User: The target is a bacterial response regulator: MIKRILVIDDDEAIRKVFLLALEGTSFQVDTVSSGEKGIEMVQEQSYDLIYIDLKMPGMNGVDTLKKIRKINPDIPVYIITAYYGEFADQLTKAQADGLNFELMMKPLTMDQIVCLTRGILEGSTLY
The starting binder is a nanobody, numbered sequentially along its chain: QVQLQESGGGLVQAGGSLRLSCAASGTIDKILLMGWYRQAPGKEREFVAAILDGGRTKYADSVKGRFTISRDNAKNTVYLQMNSLKPEDTAVYYCAVWVLNRRLNVAKLYWGQGTQVTVSS

Modelled complex:
């Protein structure tokens, strides 16, 4: 069964980094440029892993995840952020309220993307 | 795994002071942030204070000027000095710590089990 990944980030460069990093894998990678579009994708397809950028115009990553969790409570989610300090209170409060996610910190390397993604989807011993 | 040990809660009269401590132990690569949250009965858990790895501090408006957060990096311990306590400060106080795994660049939040602070009139 093909594993499916959704990347939600308004930054085209970040979307490209994920596509390039995972190009050599058997995973199907969908990218979208907004939280609203990400929610539509989750409504229409099953995903095994979601990456969501925190700081986006309009709907931010936390608000996007809240809506995604109403559709599917269990999909592993990583919120991507450059500056945890600016959003630390929001992120901590969201988890205190029961929103399930982990953080992936910028800058991202291709090796880190591959290692994390394979670890989640295939188990940690694949490398 | 990271374990958090909170201490310093108790019963105090209004206008009094308490000092909370939270020591982090276990497998700790890098601490990004240490902070305090509190929860009164029937209410949501709310932010109190935080200190970042660079030393910058943040406070909720309700505690500014009365509470002081500090940390001892050698002991991975955060402190909350609470002065001029009010009955409204009565709550369970929770330590919260964001820990970074630098190899994967992934951070995870850990919570303490909480310590009761009761401020009587």
């Amino acid at each position: 069964m093909i594993k499916r990944i959704l990347v939600i980030d308004d930054d085209e460069a970040i979307r490209k980094v994920f596509l390039l990093a995972l190009e050599g894998t058997s995973f199907q990678v969908d990218t979208v440029s907004s939280g609203e579009k990400g929610i539509e994708m989750v409504q229409e397809q099953s995903y095994d892993l979601i990456y969501i950028d925190l700081k986006m115009p309009g709907m931010n990553g936390v608000d996007t995840l809240k809506k995604i969790r109403k559709i599917n409570p269990d999909i592993p989610v990583y919120i991507i952020t450059a500056y945890y300090g600016e959003f630390a209170d929001q992120l901590t409060k969201a988890q205190a309220d029961g929103l399930n996610f982990e953080l992936m910190m910028k800058p991202l390397t291709m090796d880190q993307i591959v290692c994390l993604t394979r670890g989640i989807l295939e188990g940690s011993t694949l490398y | 795994q990271v374990q958090l040990q909170e201490s310093g809660g108790g019963l105090v009269q209004a206008g009094g002071s308490l000092r909370l401590s939270c020591a982090a132990s276990g497998t700790i690569d890098k601490i990004l942030l240490m902070g305090w949250y509190r929860q009164a009965p029937g209410k949501e858990r709310e932010f109190v204070a935080a200190i970042l790895d660079g030393g910058r501090t943040k406070y909720a408006d309700s505690v500014k000027g009365r509470f002081t957060i500090s940390r001892d990096n050698a002991k991975n311990t955060v402190y909350l000095q609470m002065n001029s306590l009010k009955p409204e400060d009565t709550a369970v106080y929770y330590c919260a710590v964001w820990v970074l795994n630098r190899r994967l660049n992934v951070a995870k939040l850990y919570w303490g089990q909480g310590t009761q602070v009761t401020v009587s009139s």
All structures and binding effects here are computational predictions, not measurements.

In which direction does the binder change W98->L push binding?

Model: Downward, by prediction. In the binder's CDR3, W98 rests against target L91 and L103 and hydrogen-bonds to target T92. Leucine keeps only the L103 contact, so its shorter reach and lack of a polar group probably explain the loss. The starting design remains the current lead.

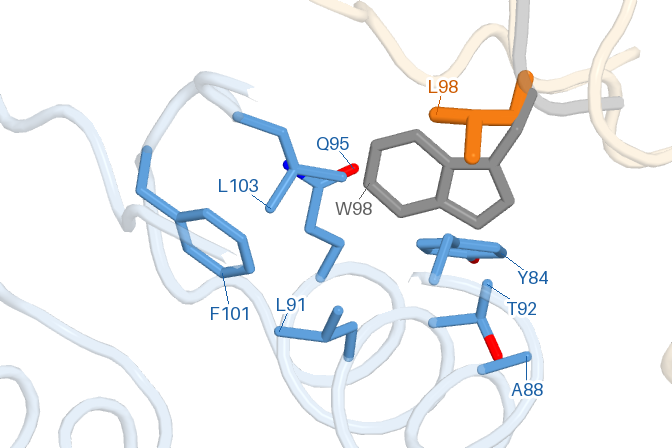
W98->L near target L91, T92 and L103, with the old side chain gray, the new one orange and target residues blue. Dashes in these pictures mark polar contacts in a single prediction; the text goes by what most predictions agree on, which may be fewer bonds.

User: True or false: L104->Y would boost the binder's affinity.

Model: False; predicted affinity stays about level. Both side chains at this CDR3 position touch target C115, and tyrosine also reaches L126. Elsewhere, binder Y37 gains a hydrogen bond to target D89, while binder R45 and R103 lose their contacts with target A96 and Q112. These shifts may cancel, and leucine stays.

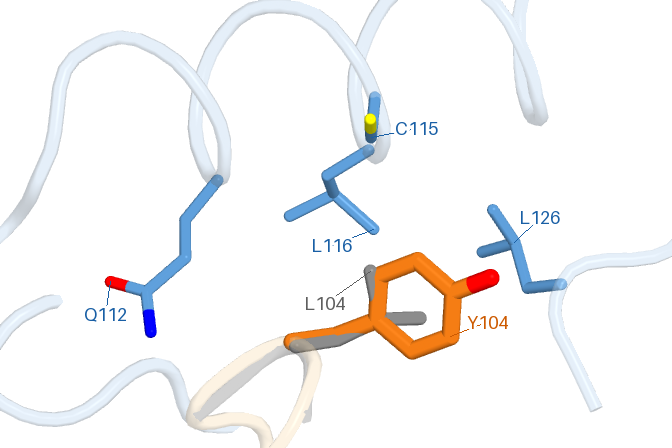
L104->Y beside target Q112, C115, L116 and L126.

User: Is binding gained or reduced with R103->Y?

Model: Neither; computed binding is essentially unchanged. This CDR3 residue hydrogen-bonds to target Q112 through its backbone, which tyrosine can do as well as arginine. The change is not kept.

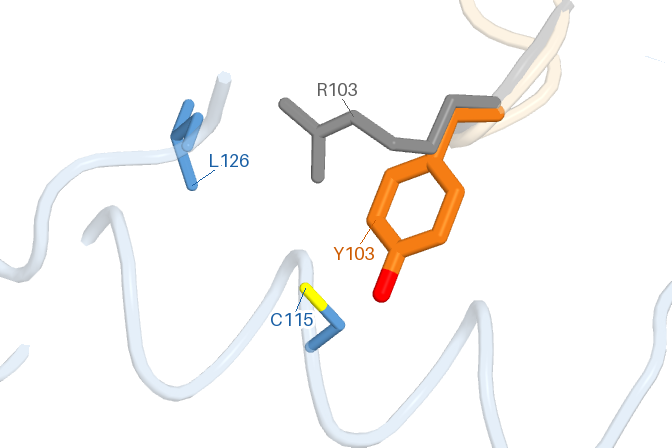
R103->Y with target C115 and L126.

User: How does the D53->I variant stack up against the current lead?

Model: Roughly level in predicted binding. In CDR2, D53 hydrogen-bonds to target Y84, whereas isoleucine only grazes it. That bond seems to add little overall, and the starting design stands.

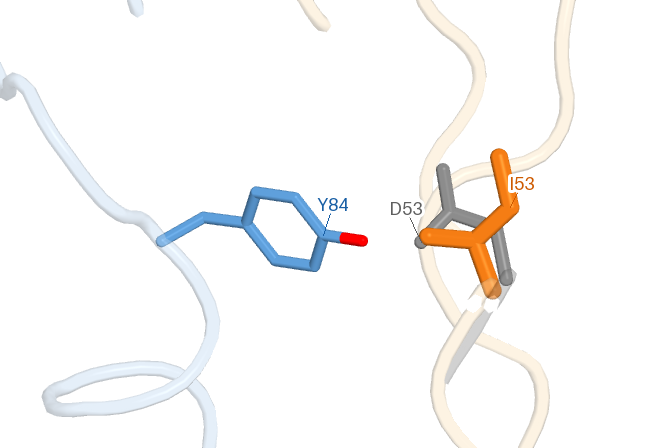
D53->I beside target Y84.

User: Which way does W98->R move binding?

Model: Upward, the predictions say. Arginine keeps the contact with target L103 and exchanges those with L91 and T92 for a salt bridge to E102 and hydrogen bonds to Q95 and the F101 backbone. Its long, positively charged side chain appears to suit these polar partners. The binder also shifts: its L33 meets target T92, its Y37 moves to target Q95 and A96, and its E44 leaves both an attraction to target K93 and a repulsion from D97. This variant becomes the current lead.

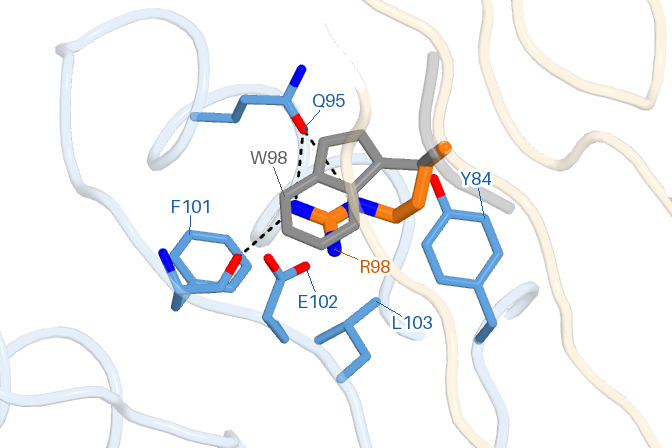
W98->R near target Q95, F101, E102 and L103, with the old binder overlaid on the new pose.

User: True or false: R98->G together with V106->A would raise affinity.

Model: False; predicted affinity falls sharply. In the current lead, R98 makes its polar network while V106, also in CDR3, nestles against target Y78, M104 and L116. The variant cannot be placed reliably on the target, so its contacts are unknown. Trimming both side chains plausibly removes important anchors, but their shares cannot be separated. Neither change is kept.

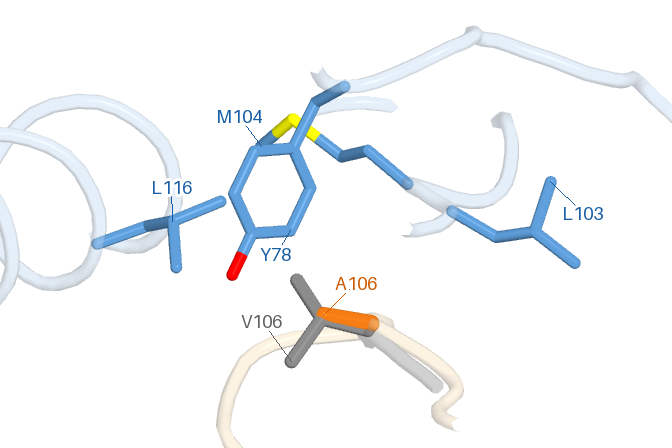
V106->A among target Y78, L103, M104 and L116.

User: Is binding gained or reduced with K58->Y plus L109->A?

Model: Greatly reduced, as modelled. In CDR2, tyrosine gives up lysine's salt bridge to target D89 and contact with T92, lying against A88 and D89 instead. In CDR3, alanine keeps the backbone hydrogen bond to target E102 but loses leucine's packing against Q95. Binder Y37 also loses its bond to target Q95. This variant alone cannot show which change is responsible, and the current lead holds.

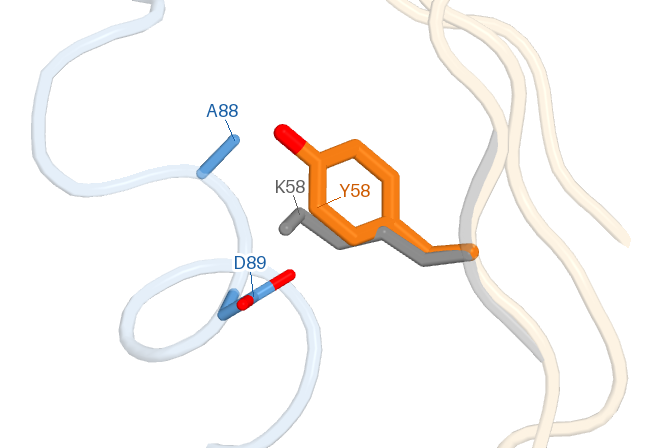
K58->Y near target A88 and D89, with the old binder overlaid on the new pose.

User: How does K58->Y alone compare with the current lead?

Model: Ahead of it in predicted binding, so Y58 is carried forward. Tyrosine keeps the packing against target D89 and T92 and replaces the salt bridge with a hydrogen bond to D89. Its broad ring may fit this helix surface better than flexible lysine. This also points to L109->A as the damaging change in the previous pair, at least alongside Y58.

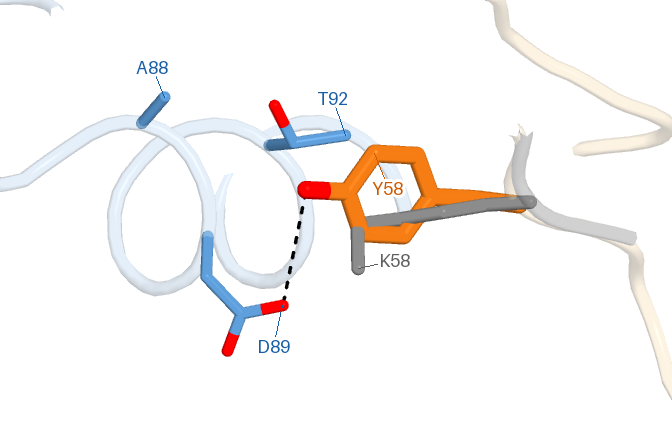
K58->Y beside target A88, D89 and T92.

User: In which direction does N105->G push binding?

Model: Downward, by prediction. In CDR3, N105 pairs backbone to backbone with target M105, while its side chain both leans on that residue and hydrogen-bonds to its backbone. Glycine retains only the backbone pairing, suggesting that the side chain matters. Asparagine stays.

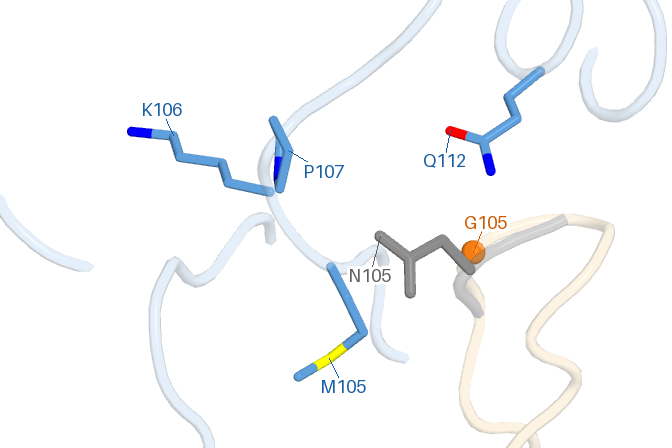
N105->G near target M105, K106 and P107.

User: True or false: R102->Y with L104->K would boost affinity.

Model: False; expected affinity is about the same. In CDR3, R102 only brushes target Q112, and tyrosine finds no lasting partner. Lysine loses leucine's contacts with target C115 and Y127 and scarcely reaches Q112. Binder V106 loses target M104, but new contacts from binder L100 and N105 to target M105 and P107 may compensate. Neither change is adopted.

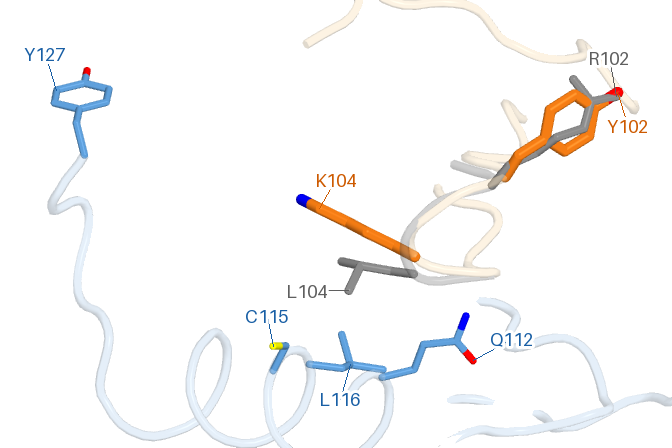
R102->Y and L104->K with target Q112, C115 and Y127.

User: Is binding gained or reduced with N105->S?

Model: Reduced, according to the predictions. Serine preserves the backbone pairing and the side-chain hydrogen bond to the backbone of target M105, but not the packing against it. Glycine loses that packing too, so asparagine's extra bulk is probably useful. The current lead keeps N105.

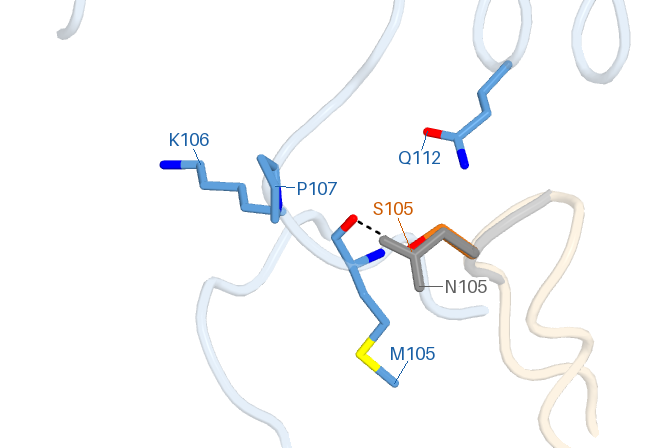
N105->S near target M105, K106 and P107.

User: How does the N101->F variant stack up?

Model: Roughly level with the current lead in computed binding. In CDR3, N101 has no stable target contact. Phenylalanine reaches target Y127, and binder L104 and V106 pick up target L126 and Y127. Extra contact at this end of the target apparently brings little, and the current lead is unchanged.

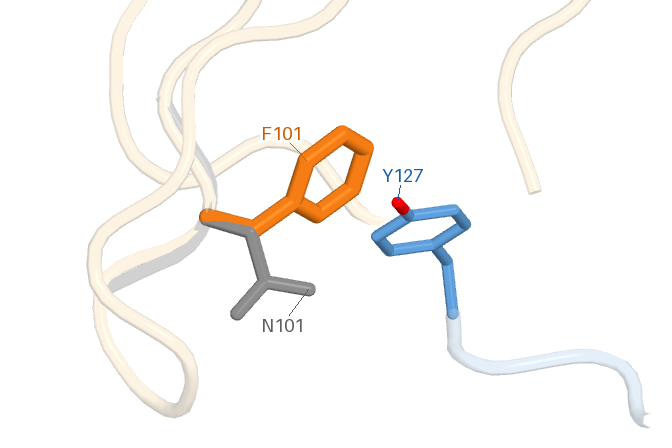
N101->F beside target Y127.

User: Where do L33->Q and N101->F together push binding?

Model: Upward, as modelled. In CDR1, leucine simply rests against target T92, whereas glutamine hydrogen-bonds to T92 and Q95. Binder F101, like the asparagine it replaces, has no lasting contact here. Since N101->F alone is neutral, the gain likely comes from matching glutamine's amide to these polar helix residues. Both changes enter the current lead.

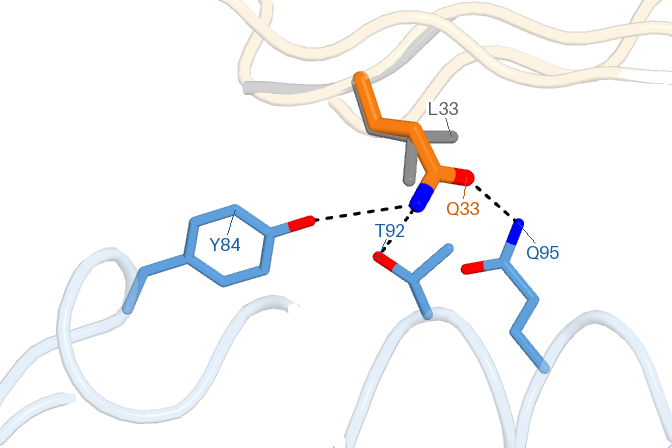
L33->Q near target Y84, T92 and Q95.

User: True or false: A107->R would strengthen binding.

Model: False; predicted affinity drops steeply. In CDR3, A107 sits against target L103 and pairs with its backbone. Arginine keeps this and also reaches target Y84 and M105, but binder L32 loses target Y84, and binder Q33 loses its bonds to target T92 and Q95. Binder E44 also approaches the like-charged target D97. The bulky side chain seems to unsettle the wider interface, so alanine stays.

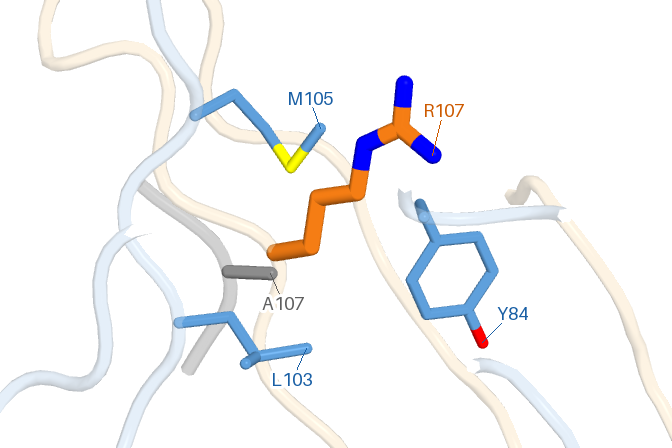
A107->R among target Y84, L103 and M105.

User: Is binding gained or reduced with R103->K?

Model: Neither; it is predicted to stay about the same. The backbone hydrogen bond to target Q112 persists, as it does with tyrosine, again suggesting that this side chain matters little. R103 is retained.

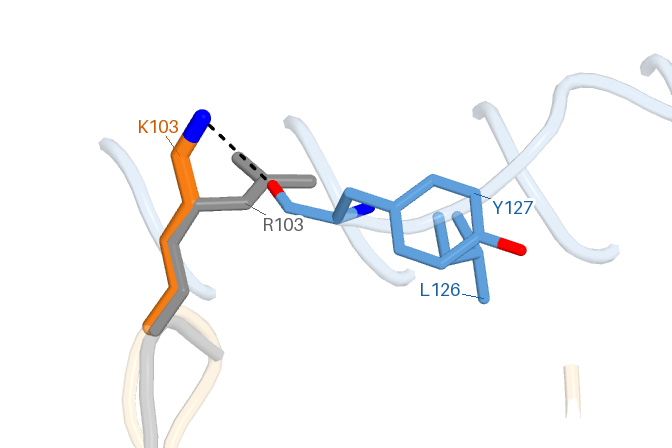
R103->K with target L126 and Y127.

User: Which design comes out best overall?

Model: The one carrying L33->Q, K58->Y, W98->R and N101->F, which is predicted to bind far better than the start. Its sequence is: QVQLQESGGGLVQAGGSLRLSCAASGTIDKILQMGWYRQAPGKEREFVAAILDGGRTYYADSVKGRFTISRDNAKNTVYLQMNSLKPEDTAVYYCAVRVLFRRLNVAKLYWGQGTQVTVSS

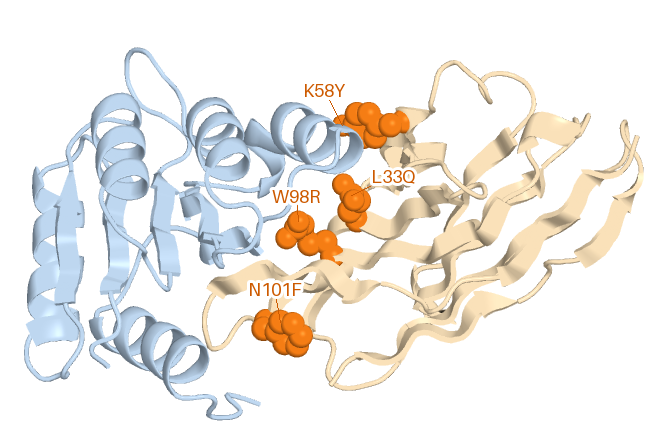
The final complex, with the target pale blue, the binder pale orange and side chains that differ from the start as orange spheres.

User: What does this target want from a binder?

Model: The predictions favor a CDR3 that pairs its backbone with the target strand at L103 and M105. Along that stretch of the binder, they prefer asparagine at 105, for packing as well as hydrogen bonding, and a small residue such as alanine at 107. Hydrophobic binder V106 covers target Y78, M104 and L116, though its contribution is never isolated.

Around the target helix bearing D89, T92 and Q95, they favor side chains with reach and polar tips: glutamine at binder 33, tyrosine at 58 and arginine at 98, which also pairs with target E102. Leucine at binder 109 appears to supply useful packing against target Q95.

Binder positions 53 and 101 to 104 tolerate the changes tried, with no clear benefit of their own. The predictions argue against shortening the side chains at binder 98, 105 or 109, and against bulk at 107, where added contacts come at the expense of existing ones.